# Editing a nanobody against a Bacteroidota KTSC domain-containing protein

Target, the KTSC domain-containing protein (possibly a single domain of it): MKNKFIELSLGNHTISHGYDADNKEILEEIELPFSRKLVAVSRIKSVSEKYILLDYLDGRCVYWEYEESYKAVKKALKKK

Starting nanobody: EVQLVESGGGLVQAGGSLRLSCVASGIIDTIEYMAWYRQPPGNERDWVATIVGDKTNYADSVKGRFTVSRDNAKNTLYLQMNSLEPEDTATYYCWDFDNEIWGQGTLVTVSS

The site consists mostly of target strands, which carry H13, H17, E28, I30, Y56 and L57, with L32 and D58 in loops and R43 on a helix. The nanobody's CDR1 meets target H13, its CDR2 lies along target E28 to L32, and its CDR3 reaches target Y56 and R43. The framework joins in: binder Y37, W47 and W102 cover a surface that includes target H17 and L57, while binder R45 forms a salt bridge with target D58.

All structures and binding effects described here are computed predictions, not laboratory measurements. Each candidate is built from and compared with the parent, the best design so far.

## Y33I

Taken on its own, Y33I is predicted to strongly disfavor binding. In the parent, CDR1 residue Y33 hydrogen-bonds to target H13 and rests against H13, I30 and L32. The candidate cannot be placed reliably on the target. Isoleucine keeps the hydrophobicity, so the missing ring or hydroxyl is the likely cause.

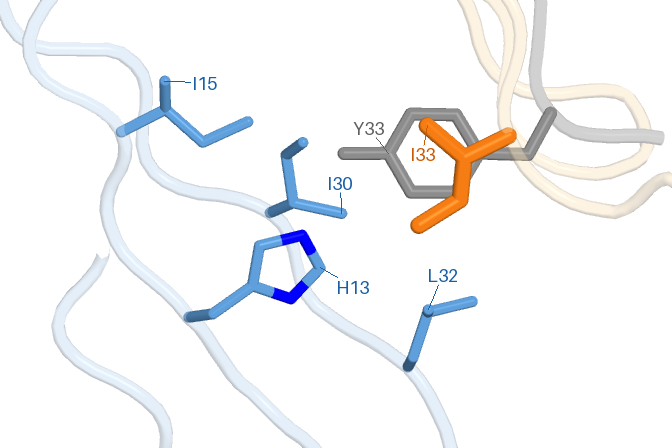
Y33I beside target H13, I15, I30 and L32, with the old side chain gray, the new one orange and target residues blue. Throughout, dashed lines are the polar contacts of just the one model drawn; the description keeps to bonds found in a majority of the models.

## T50N

With T50N, the binder is predicted to hold the target far more loosely. T50 in CDR2 touches and hydrogen-bonds to target E28, and no dependable complex emerges after the edit. Asparagine can also donate hydrogen bonds, which suggests that threonine's compact shape matters along with its polarity.

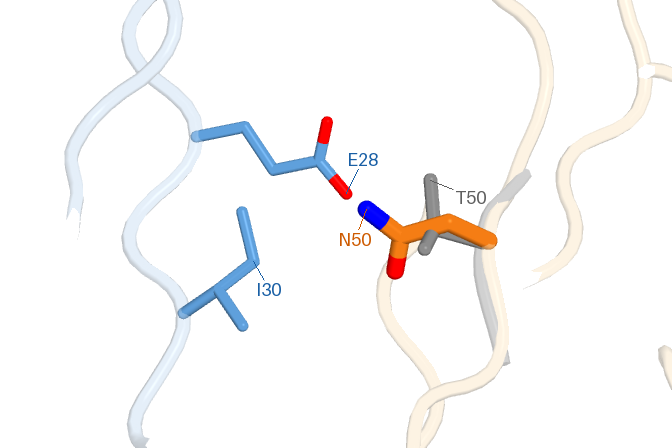
T50N overlaid on the parent's pose, with target E28 and I30.

## Y33V+F97S

There is reason to expect that Y33V+F97S makes binding much weaker. Two binder rings go at once: Y33, beside target H13, and F97 in CDR3, which lies against target Y56 and W64. The binding geometry becomes uncertain. Given Y33I, losing the tyrosine could be enough, and the serine's effect is unknown.

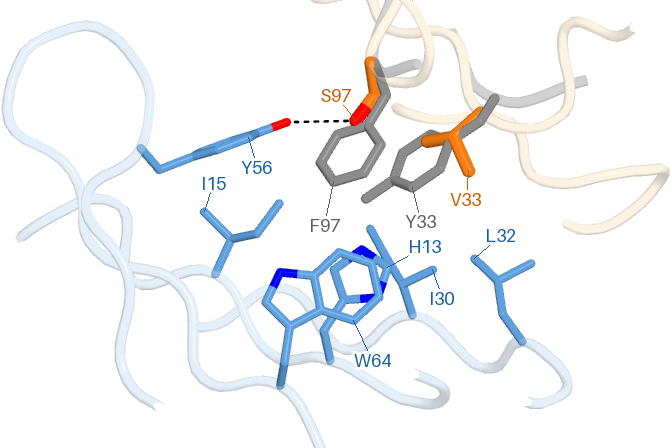
Y33V+F97S with target H13, I15, I30, L32, Y56 and W64.

## I28D

Predicted binding after I28D is stronger. Neither isoleucine nor aspartate at this CDR1 position makes lasting contact with the target, so contacts do not explain the gain. This candidate becomes the parent.

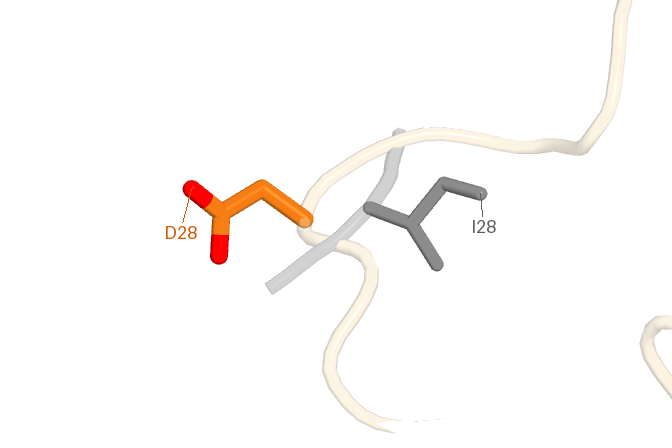
I28D, with no target residue near enough to draw.

## Y33M+N57R

With Y33M+N57R applied, modelled binding is sharply reduced. In the parent, CDR2 residue N57 hydrogen-bonds to target E28 and the backbone of target E29. The candidate replaces both this amide and the binder's Y33 ring, and finds no convincing placement. Either edit could be responsible.

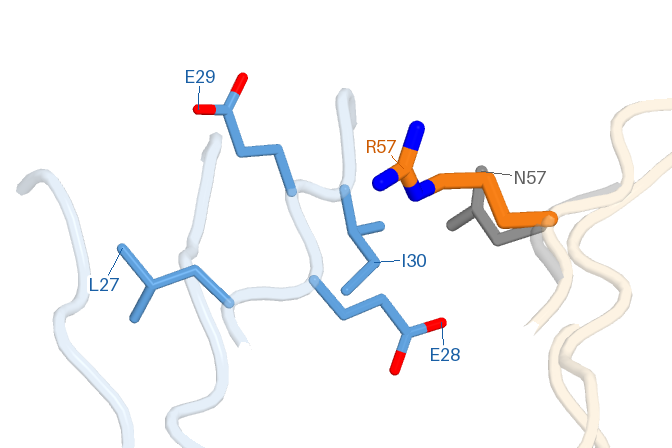
N57R overlaid on the parent's pose, with target L27, E28, E29 and I30.

## T56V

By itself, T56V appears neutral in the prediction. It swaps a hydroxyl for a methyl at a CDR2 position that has no consistent target contact before or after, which probably explains the indifference. The edit is not kept.

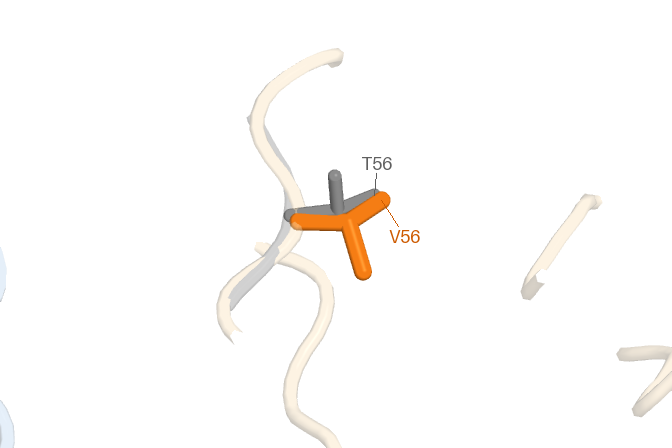
T56V, with no target residue within drawing range.

## T50N+W95F

The T50N+W95F candidate is predicted to bind far more loosely. W95 in CDR3 hydrogen-bonds to target Y56 and leans on target L57, and phenylalanine lacks its ring NH donor. No reliable pose results. Since T50N alone is similarly disruptive beside target E28, the cost of W95F cannot be read here.

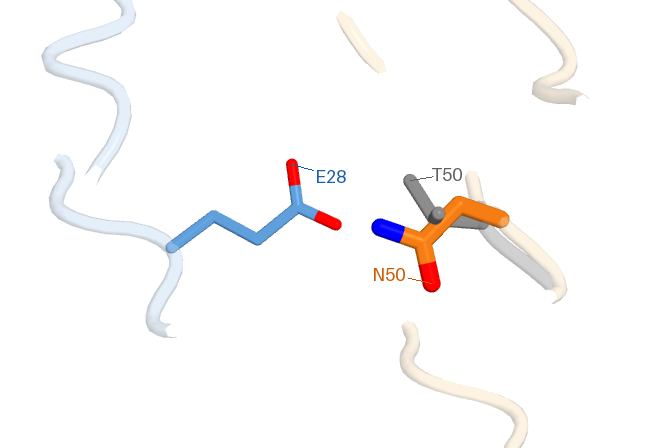
T50N superimposed on the parent's pose, with target E28.

## F97D

F97D is expected to make binding stronger. The binder's phenylalanine lies against target Y56 and W64. Aspartate gives up W64 but stays against Y56 and adds a hydrogen bond to it, suggesting that a polar partner suits this tyrosine better than another ring does. The parent now carries I28D+F97D.

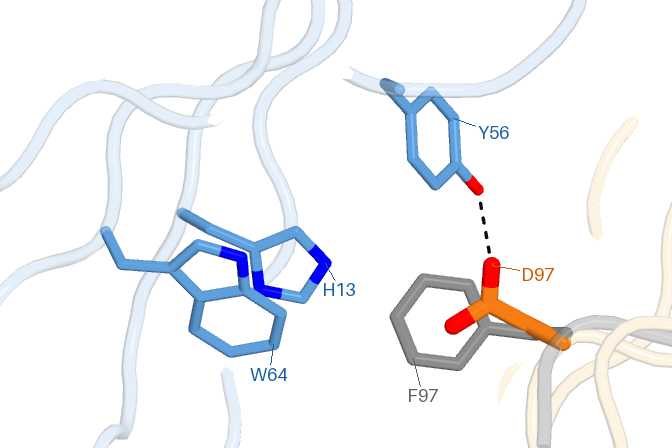
F97D with target H13, Y56 and W64.

## E100Q

Computed binding after E100Q is about the same. E100 in CDR3 forms a salt bridge with target R43, whereas the neutral glutamine only grazes target Y56. The bridge therefore seems to add little, perhaps because water competes for both charges. The parent keeps E100.

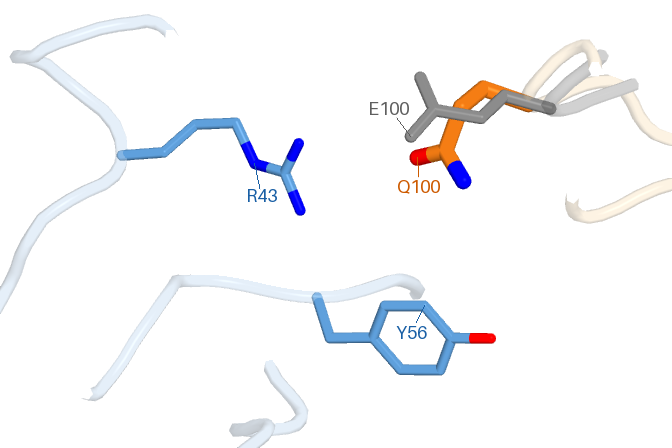
E100Q with target R43 and Y56.

## N57Y+D97N

With N57Y+D97N applied, predicted binding is enhanced. Binder position 57 trades its hydrogen bonds to target E28 and E29 for packing against I30 and a hydrogen bond to the E31 backbone. Binder K55 now bonds to that backbone too, while binder W47 and T50 lose their packing against target I26 and E28, respectively.

Binder N97 keeps the hydrogen bond to target Y56 without a charge. The contact changes point toward the tyrosine's longer reach, though neither edit is tested alone. Both pass into the new parent, alongside I28D.

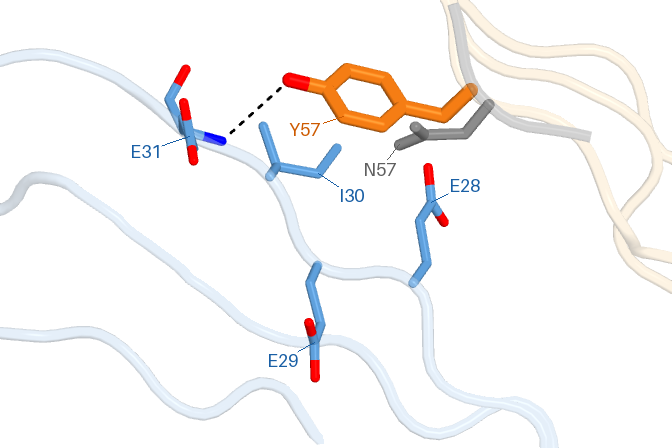
N57Y with target E28, E29, I30 and E31.

## N97F

Taken alone, N97F is predicted to disfavor binding. The restored ring regains target W64 but cannot hydrogen-bond to target Y56. Elsewhere, binder K55 loses its bond to the target E31 backbone, while binder Y57 and W95 gain packing against target E29 and Y56, respectively. As with F97D, polar bonding appears to be worth more here than extra packing.

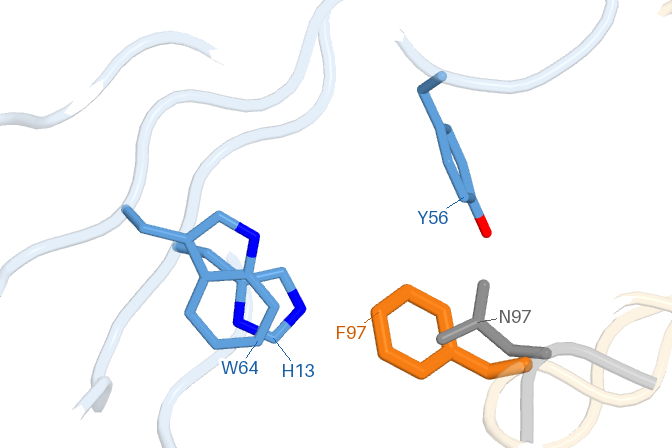
N97F with target H13, Y56 and W64.

## Y57K+N97F

Carrying Y57K+N97F, the nanobody is modelled to bind much more loosely. Binder K57 lies along target E29 and I30, bonding to the backbone of E29 instead of E31, and binder F97 again forfeits the hydrogen bond to target Y56. Some packing returns elsewhere, but binder W47 and K55 lose their hydrogen bonds to target E28 and E31. The drop exceeds that of N97F alone, implying that lysine adds a cost despite the acidic residues nearby.

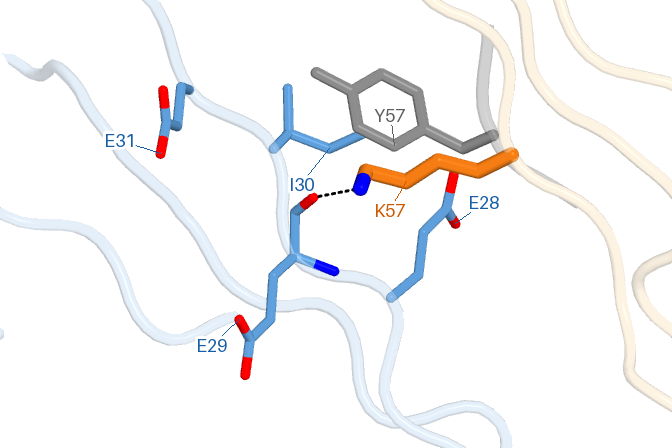
Y57K with target E28, E29, I30 and E31.

## Y33F+Y57R

There is reason to expect far weaker binding from Y33F+Y57R. The binder loses the hydroxyl that can bond to target H13 and the position 57 ring that covers target I30, and its placement is no longer trustworthy. With both changed, this candidate cannot show whether phenylalanine would suffice at position 33.

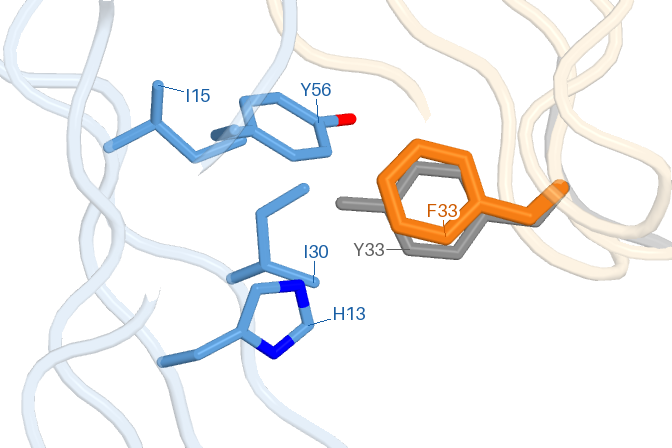
Y33F overlaid on the parent's pose, with target H13, I15, I30 and Y56.

## W95V+N97A

Predicted binding after W95V+N97A is weaker. Both CDR3 side chains lose their hydrogen bonds to target Y56. Binder V95 still touches target L57, while A97 only brushes Y56 and L57. Binder E100 also leaves target R43 for L57. Added packing elsewhere apparently fails to compensate, and the loss cannot be divided between the edits.

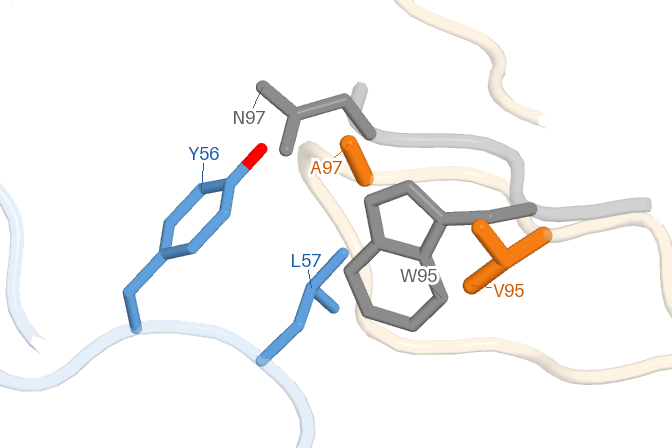
W95V+N97A with target Y56 and L57.

## Y57R

With Y57R applied, binding is expected to be greatly reduced. The parent's tyrosine rests on target I30 and bonds to the E31 backbone, whereas arginine yields no well-defined complex. Shape seems to count for more here than charge complementarity. This edit could also account for the earlier Y33F+Y57R result.

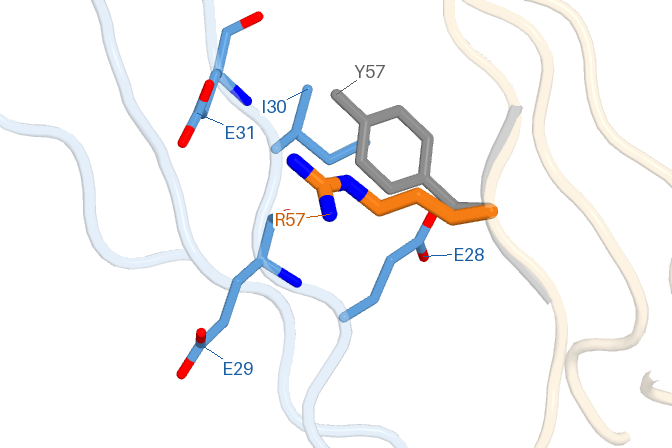
Y57R overlaid on the parent's pose, with target E28, E29, I30 and E31.

## E100R

On its own, E100R is predicted to disfavor binding heavily. The salt bridge to target R43 disappears and the nanobody docks differently. Binder R100 now touches target K2, N3, I6 and V41 and bonds to the backbones of N3 and A76, with its positive charge close to that of K2. Since glutamine is tolerated, repulsion from R43 or arginine's bulk is a likelier cause than the lost bridge.

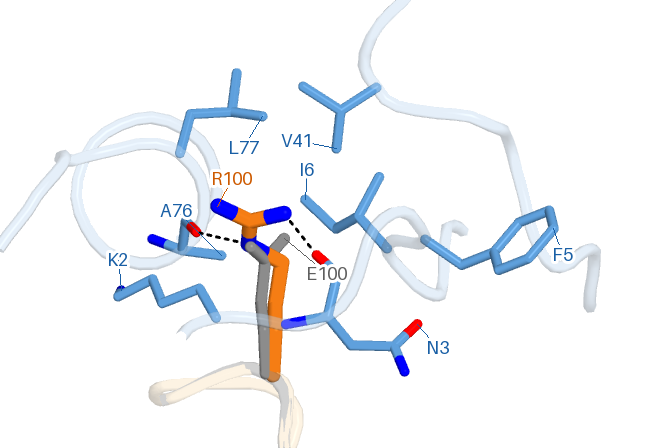
E100R with the parent overlaid on the new pose, showing target K2, N3, F5, I6, V41, A76 and L77.

## Y33S+E100I

The Y33S+E100I candidate is predicted to grip the target far more loosely. Serine is too small to replace the binder's ring against target H13 and I30, and isoleucine cannot pair with target R43. No credible pose is found. This resembles the other losses of Y33, although E100I may contribute.

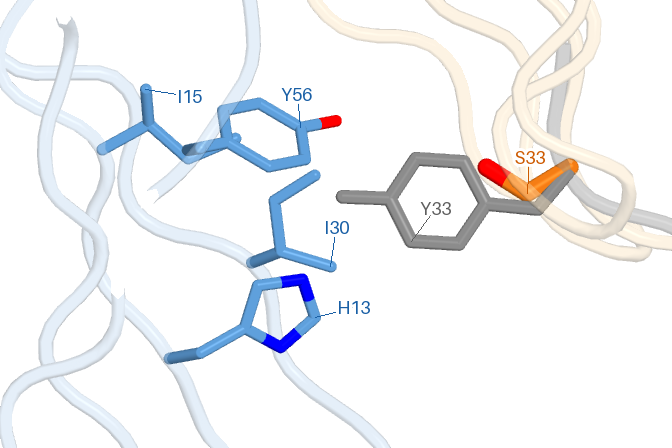
Y33S overlaid on the parent's pose, with target H13, I15, I30 and Y56.

## I28D+N57Y+F97N

The best design carries I28D+N57Y+F97N relative to the start. It is predicted to bind far better than the starting nanobody, and its interface is modelled with confidence.

Final sequence: EVQLVESGGGLVQAGGSLRLSCVASGIDDTIEYMAWYRQPPGNERDWVATIVGDKTYYADSVKGRFTVSRDNAKNTLYLQMNSLEPEDTATYYCWDNDNEIWGQGTLVTVSS

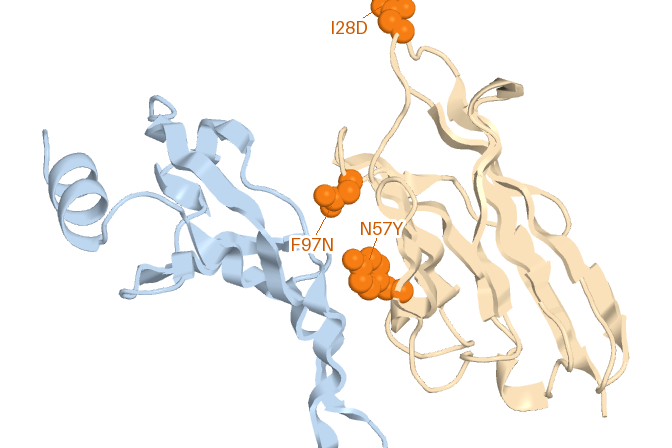
The final complex, with the target pale blue, the binder pale orange and the side chains changed by I28D+N57Y+F97N as orange spheres.

## What the target wants from a binder

The predictions favor side chains that combine a close fit with a hydrogen bond. On the binder, that means tyrosine at 33 against target H13 and I30, threonine at 50 for target E28, and tyrosine at 57 for target I30 and the E31 backbone. Target Y56 is best served by a small polar residue, asparagine or aspartate, at binder 97, and probably by tryptophan at 95, though that position is never edited alone.

Binder framework residues Y37, R45, W47 and W102 complete the interface around target H17, L57, D58 and R60, but their importance is untested. Aspartate is favored over isoleucine at binder 28 for no evident contact reason, and binder 100 accepts glutamate or glutamine.

The predictions argue against replacing the ring at binder 33, asparagine at 50, phenylalanine at 97, and positive side chains at 57 or 100. In particular, the target's glutamate-rich stretch beside binder 57 appears to prefer a tyrosine to an opposite charge.